# Side-chain edits in a minibinder against Pcc1

An arginine stood out from one helix of the target, a long charged side chain among largely nonpolar neighbours. That helix and the edge of a nearby sheet formed the binding site on the transcription factor Pcc1 from Acidilobus.

Target sequence: MIEVRVEVGDPATSASVVDSLNVDNKLTPKGVTATCQQEGSLVICKVRVKECDDPRRVLTARNTIDDLLINLRASLASIRALKGSEG

Starting minibinder, 90 residues: PSDEEERRISREILDELERRLEELERRASSGEERRYLERARRYLEEARILAEKNPQVKVRFSPEDLKSLTPAMLEFAAYAMFRAGARLSQ

The predicted pose of the binder on its target:
Amino acid sequence: MIEVRVEVGDPATSASVVDSLNVDNKLTPKGVTATCQQEGSLVICKVRVKECDDPRRVLTARNTIDDLLINLRASLASIRALKGSEG
Amino acid sequence: PSDEEERRISREILDELERRLEELERRASSGEERRYLERARRYLEEARILAEKNPQVKVRFSPEDLKSLTPAMLEFAAYAMFRAGARLSQ
């Protein structure tokens, strides 16, 4: 199990990011799960690989981690852009 | 925790992955295993640089998982550290 932990600076942002990511995470392939939660201003995403003795499963896990990170960055950028445009 | 403490934690994780990498390199029995380990080393080198720049992002592993890493899983762990640092540093 791998845990990605990102400090995003405030609880409202972390909540919004987690909600966005959990919608996308429902599309993970079999044998790999990704779940995210907030702890205050932290976004914590846990990626679990089942039956990790298969090298092809590892490639699937790499794709899952890449998708998670792309979505995480996109969600942060979108939320921060909205805050900047209002201020 | 301070940025300095966060960097120390990241260095500890990278050091543990490096120790496991060295152990697996000594035991590698096939060219495929060696190729996984070579890529893992490249990813760890980049991840170490990025961890010094961006202490707000961490990738953690359970101690039990670290002891049981295969060459392929070590490449994955190193890749995850590298990509998290690279993707989220901007």

All structures and binding changes here were predicted by computer, not measured in the lab. In the starting model, the binder's strand paired with the target's strand around Glu3 to Glu7, while its fourth helix lay against the target helix bearing that arginine, Arg62. Each trial was compared with the parent sequence, meaning the best design up to that point.

## Trial 1: Tyr36 to Phe

Editing binder Tyr36 to Phe spared predicted affinity for the target. Either ring, projecting from the second helix, only grazed target Pro55, so the hydroxyl probably contributed little. The parent sequence kept Tyr36.

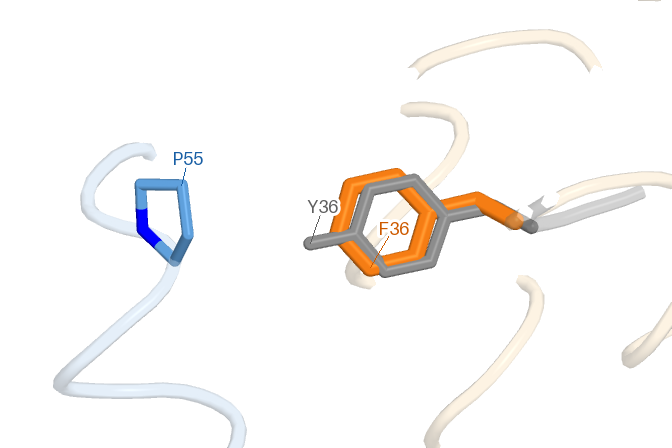
Binder Tyr36 to Phe beside target Pro55, with the old side chain gray, the new one orange and target residues blue. The close-ups each come from a single predicted structure, whose polar contacts are dashed; the text goes by what most predictions agree on, which may be fewer bonds.

## Trial 2: Val59 to His

In the Val59 to His variant, the binder's predicted hold was weaker. The strand valine had lightly touched target Ile2, Glu3 and Val4, and the variant could not be placed reliably. Valine's branched, nonpolar side chain may have suited this strand better than a polar ring. Val59 stayed.

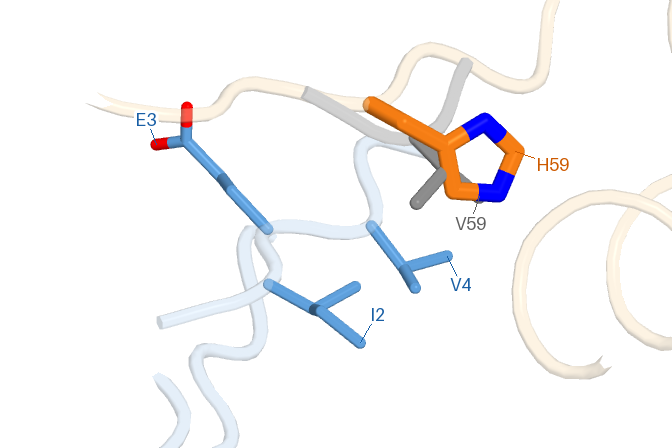
Binder Val59 to His, with target Ile2, Glu3 and Val4.

## Trial 3: Arg83 to Asp

For binder Arg83 to Asp, predicted binding was up. This fourth-helix position gave up a salt bridge with target Asp66, put a negative charge near it, and now rested against target Leu69. Like charges repel, so electrostatics did not explain the gain, though the new packing may have helped. Asp83 entered the parent sequence.

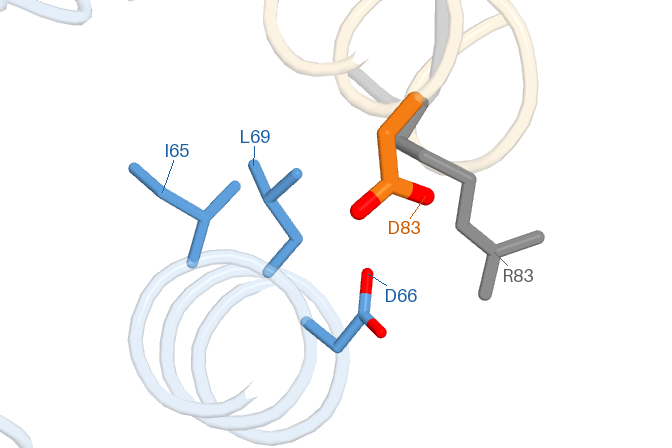
Binder Arg83 to Asp, with target Ile65, Asp66 and Leu69.

## Trial 4: Tyr79 to Gln

For the binder's Tyr79 to Gln variant, predicted affinity fell sharply. The fourth-helix tyrosine had lain against target Arg62 and Asp66 and hydrogen-bonded to the latter; glutamine made only a hydrogen bond to Arg62. A flexible amide apparently could not replace a broad ring with a polar tip. Tyr79 was retained.

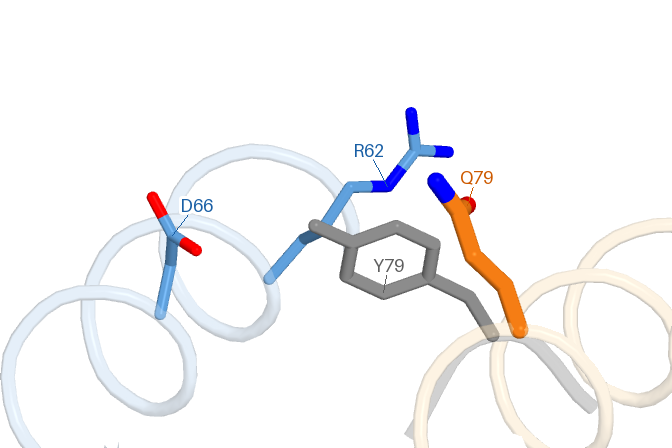
Binder Tyr79 to Gln, with target Arg62 and Asp66.

## Trial 5: Tyr36 to Gln, Val59 to Ser and Arg60 to Lys

Together, binder Tyr36 to Gln, Val59 to Ser and Arg60 to Lys produced much looser predicted binding. No dependable model of the complex emerged. In the parent sequence, Tyr36 had brushed target Pro55, Val59 had skimmed target Ile2 and Glu3, and Arg60 had paired with the Glu3 backbone. Losing valine was a plausible cause, given trial 2, but the edits could not be separated. None was kept.

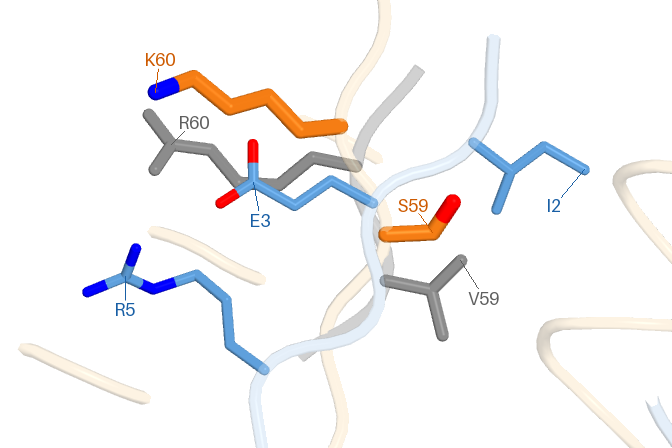
Binder Arg60 to Lys and Val59 to Ser, with target Ile2, Glu3 and Arg5.

## Trial 6: Phe61 to Leu

Editing binder Phe61 to Leu boosted predicted affinity. The strand phenylalanine had pressed against target Ile2, whereas leucine only grazed target Met1 and Ile2. Since direct contact decreased, the smaller side chain may have let this end of the strand settle more comfortably. Leu61 was carried forward.

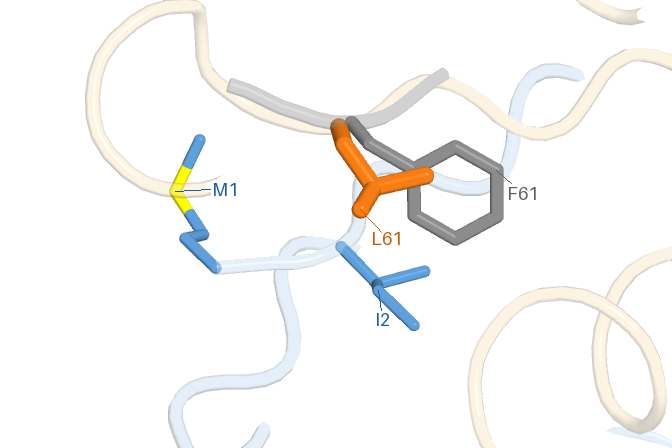
Binder Phe61 to Leu, with target Met1 and Ile2.

## Trial 7: Leu61 to Met

In the Leu61 to Met variant, the binder's modelled hold was weaker. Methionine restored packing against target Ile2, but the backbone hydrogen bond between binder Ser62 and target Met1 disappeared. Both side chains that leaned on Ile2 fared worse than leucine, suggesting that extra reach was unhelpful here. Leu61 stayed.

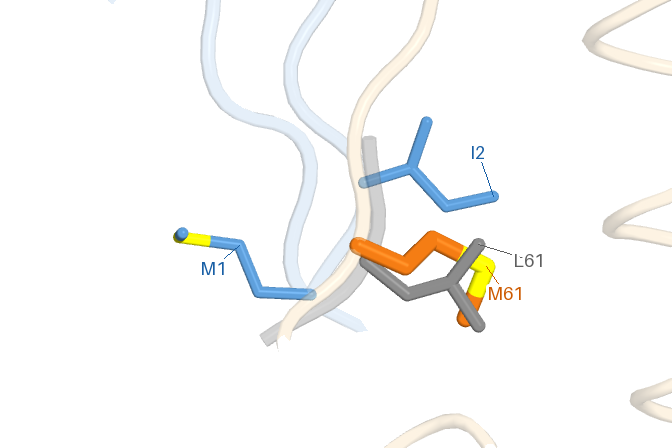
Binder Leu61 to Met, with target Met1 and Ile2.

## Trial 8: Phe76 to Leu

For binder Phe76 to Leu, computed binding was up. From the fourth helix, leucine kept the ring's contacts with target Ile2, Ala61, Arg62 and Ile65, though it missed Val49 in this model. The mostly nonpolar patch between the target's sheet and helix may have accommodated a compact aliphatic group more easily. Leu76 joined the parent sequence.

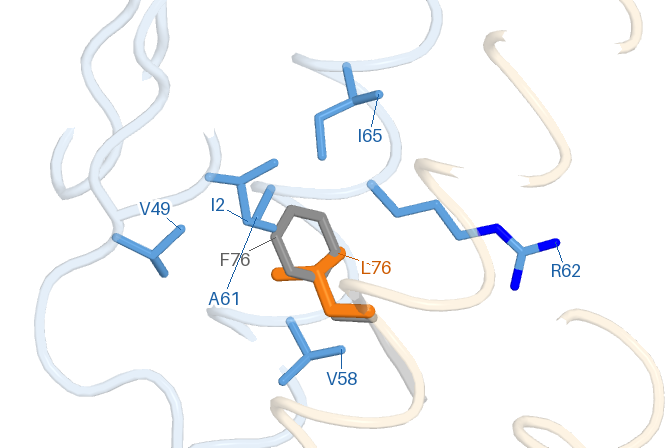
Binder Phe76 to Leu, with target Ile2, Val49, Val58, Ala61, Arg62 and Ile65.

## Trial 9: Lys58 to Ile, Asp83 to Arg and Arg87 to Ile

With binder Lys58 to Ile, Asp83 to Arg and Arg87 to Ile combined, predicted affinity rose. On the strand, Ile58 preserved the backbone hydrogen bond to target Arg5. On the fourth helix, Arg83 regained its salt bridge with target Asp66, while position 87 lost its own. Ile87 still contacted target Leu69 and Ile70, and replaced a like-charge approach to target Arg73 with packing and a backbone hydrogen bond.

Removing positive charges near target arginines may have helped, but no single edit could be credited, especially as Asp83 had earlier outperformed arginine. All three were carried forward.

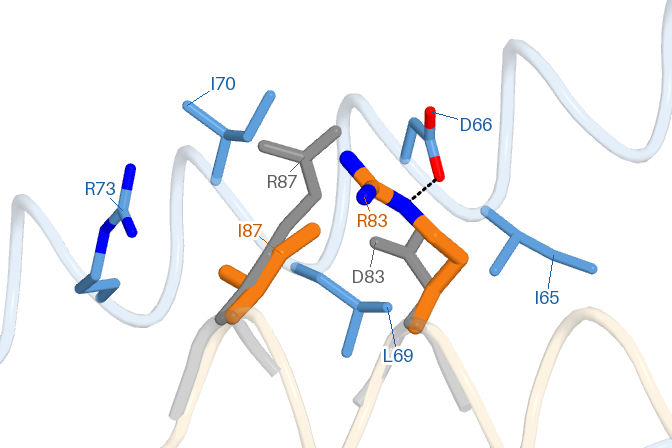
Binder Arg87 to Ile and Asp83 to Arg, with target Ile65, Asp66, Leu69, Ile70 and Arg73.

## Trial 10: Glu75 to Asn

Glu75 to Asn in the binder produced predicted binding equivalent to that of the parent sequence. The fourth-helix glutamate had formed a salt bridge with target Arg62, while asparagine found no lasting partner. Water competes for charged groups, which may explain why the pair was dispensable. Glu75 remained.

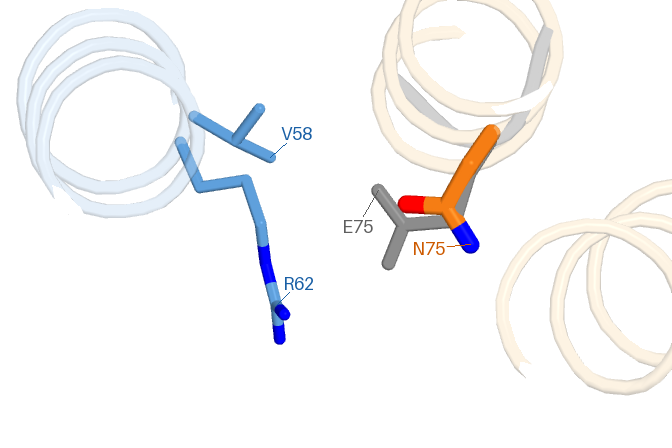
Binder Glu75 to Asn, with target Val58 and Arg62.

## Trial 11: Ala72 to Leu

Editing binder Ala72 to Leu left predicted affinity about the same. Alanine, early in the fourth helix, had scarcely reached target Cys52 and Val58; leucine lay against target Asp53, Pro55 and Val58. Covering this partly polar surface seemingly offered little net benefit, and Ala72 stayed.

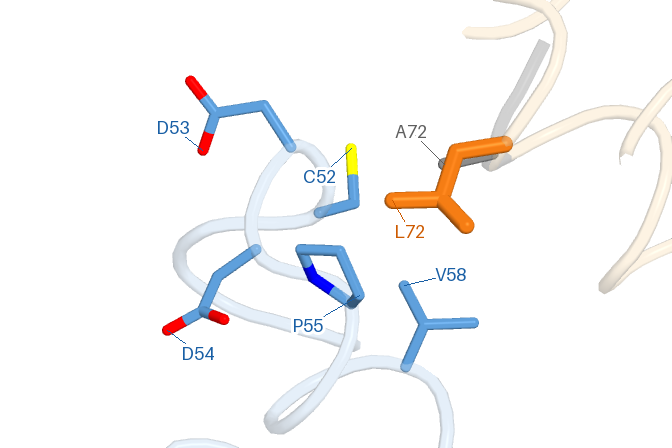
Binder Ala72 to Leu, with target Cys52, Asp53, Asp54, Pro55 and Val58.

## Trial 12: Ala72 to Thr

In the Ala72 to Thr variant, the binder's predicted hold was essentially unchanged. Threonine turned alanine's light contacts with target Cys52 and Val58 into closer packing and hydrogen-bonded to the Cys52 backbone. The position appeared to tolerate both polar and nonpolar additions without rewarding either. Alanine was again retained.

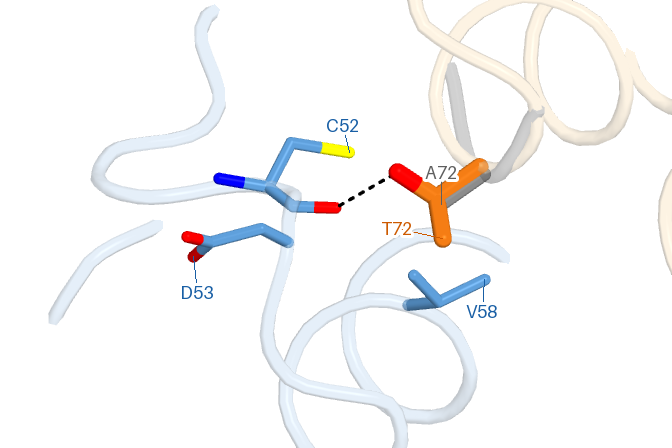
Binder Ala72 to Thr, with target Cys52, Asp53 and Val58.

## Trial 13: Thr70 to Ser, Met73 to Phe and Ile87 to Ala

For binder Thr70 to Ser, Met73 to Phe and Ile87 to Ala together, predicted binding was down. Ser70, in a loop, newly brushed target Cys52, and Phe73, in the fourth helix, kept contact with Cys52 while adding target Ile2. Ala87 lost target Ile70 and only skimmed Leu69 and Arg73. That lost packing was a likely cause, although it was not tested alone. The parent sequence stood.

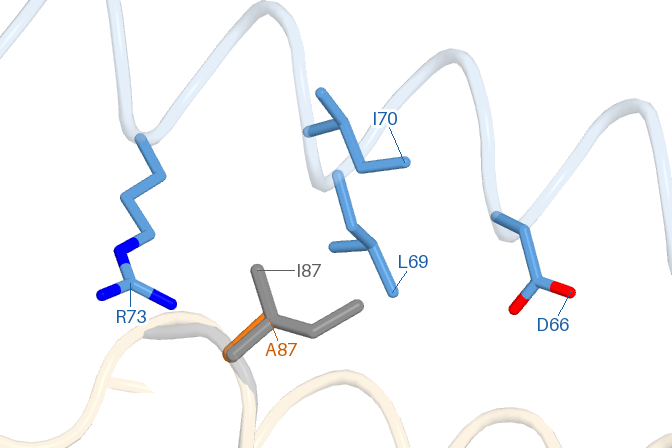
Binder Ile87 to Ala, with target Asp66, Leu69, Ile70 and Arg73.

## Trial 14: Ile58 to Trp

For the binder's Ile58 to Trp variant, computed affinity fell steeply. Tryptophan kept the strand's backbone bond to target Arg5 and added packing against target Arg5 and Leu42. Elsewhere, binder Ala80 lost its contact with target Ile2, as did binder Leu88 with target Leu69. The bulky ring may have shifted how the whole binder sat. Ile58 was kept.

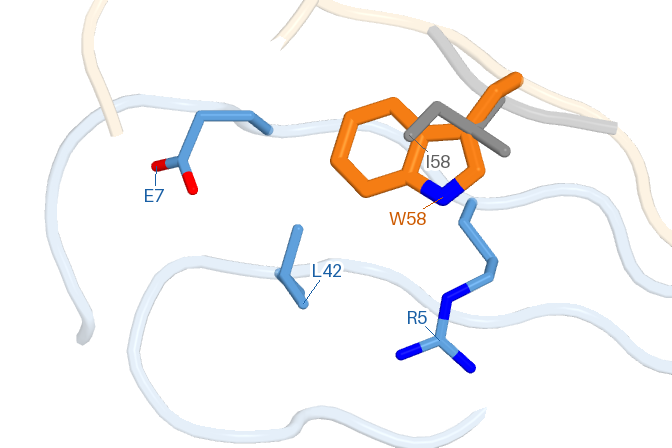
Binder Ile58 to Trp, with target Arg5, Glu7 and Leu42.

## Trial 15: Arg60 to Asn

Arg60 to Asn in the binder gave comparable predicted binding. Both strand residues made the same backbone hydrogen bond with target Glu3. Such a bond uses no side-chain atoms, which probably explained the tolerance. Arg60 remained in the parent sequence.

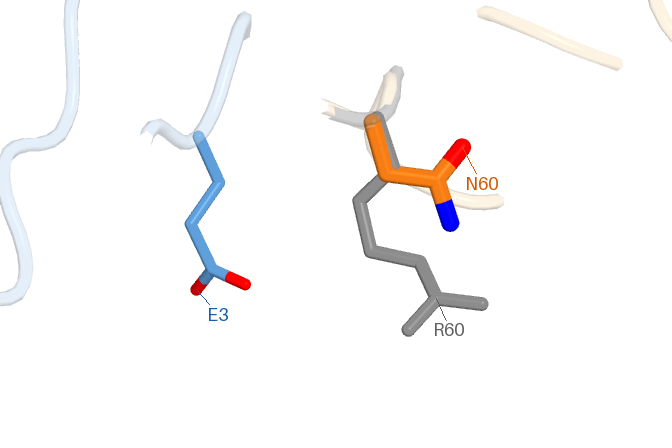
Binder Arg60 to Asn, with target Glu3.

## Trial 16: Ser62 to Ile

Editing binder Ser62 to Ile compromised predicted affinity. Both residues touched target Met1 and bonded to it backbone to backbone, so these contacts did not explain the loss. The loop following the binder's strand may simply have favored a small polar residue. Ser62 stayed.

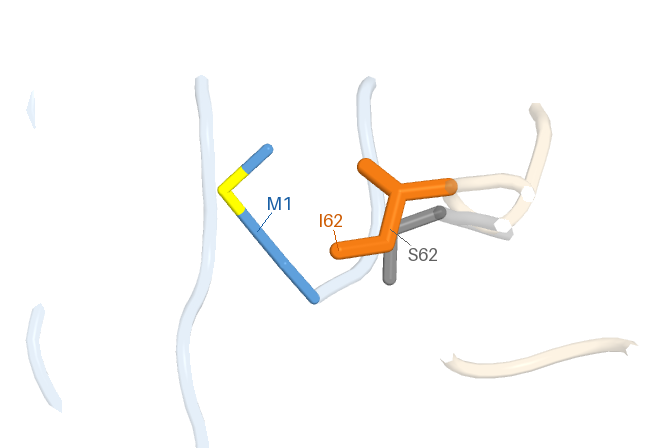
Binder Ser62 to Ile, with target Met1.

## Trial 17: Leu21 to Ile

In the Leu21 to Ile variant, the binder's expected hold was about the same. Neither residue made persistent contact with the target from the first helix, and exchanging similar nonpolar groups there presumably disturbed little. Leu21 was retained.

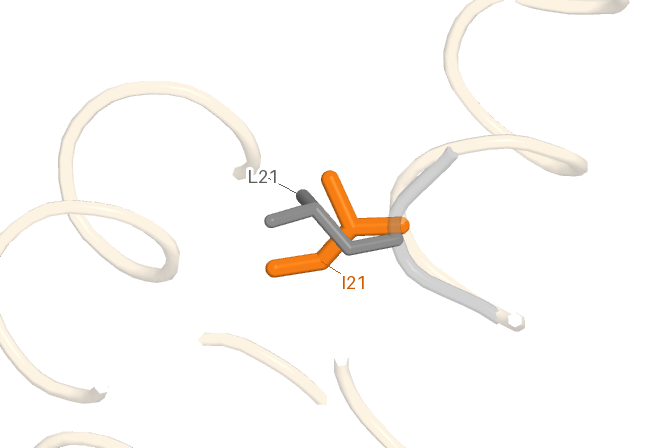
Binder Leu21 to Ile, with no target residue near enough to be drawn.

## Trial 18: Arg83 to Lys

For binder Arg83 to Lys, predicted binding was flat. Lysine kept the positive charge but lost the salt bridge, only grazing target Asp66 and Leu69. As in trial 3, the bridge from this position appeared unnecessary. The parent sequence kept Arg83.

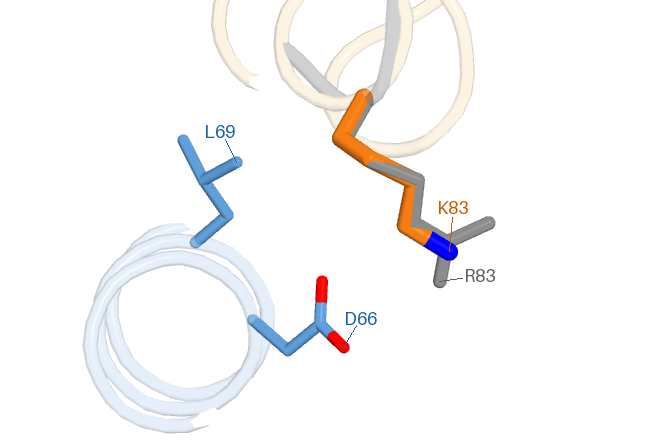
Binder Arg83 to Lys, with target Asp66 and Leu69.

## The final design

The best design was the one from trial 9, with far better predicted binding than the start and a confidently modelled interface. It carried Lys58 to Ile, Phe61 to Leu, Phe76 to Leu and Arg87 to Ile, while position 83 had returned to arginine.

Final sequence: PSDEEERRISREILDELERRLEELERRASSGEERRYLERARRYLEEARILAEKNPQVIVRLSPEDLKSLTPAMLELAAYAMFRAGAILSQ

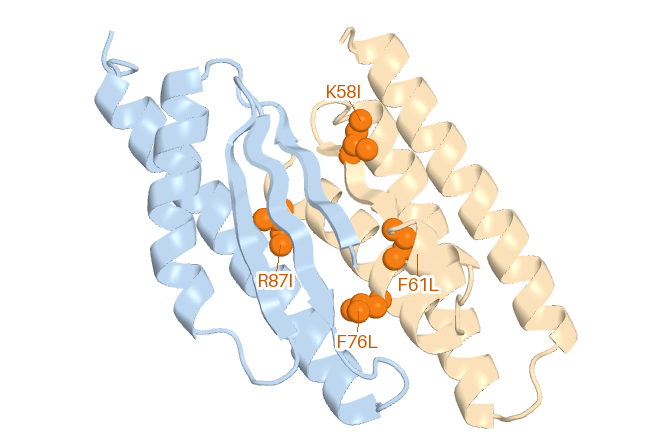
The final complex, with the target pale blue, the binder pale orange and side chains that differ from the start as orange spheres.

## What the predictions favored

Along the target's sheet, the predictions favored backbone pairing of binder Gln56, Ile58, Arg60 and Ser62 with target Glu7, Arg5, Glu3 and Met1, respectively. The preferred binder side chains were modest in size: isoleucine over tryptophan at 58, valine over histidine at 59, leucine over phenylalanine or methionine at 61, and serine over isoleucine at 62.

Along the target's helix, they favored a compact nonpolar leucine at binder position 76, facing target Ile2, Ala61 and Ile65, and a tyrosine at 79, spanning target Arg62 and Asp66. Isoleucine at 87 appeared to suit target Leu69, Ile70 and Arg73, although that evidence came only from combined edits.

Binder positions 60, 72, 75 and 83 were more forgiving, and neither the salt bridge from 75 nor that from 83 seemed essential. The changes to avoid, by these predictions, were extra bulk along the paired strand, a polar residue at 59, loss of the ring at 79 and probably a shortened side chain at 87.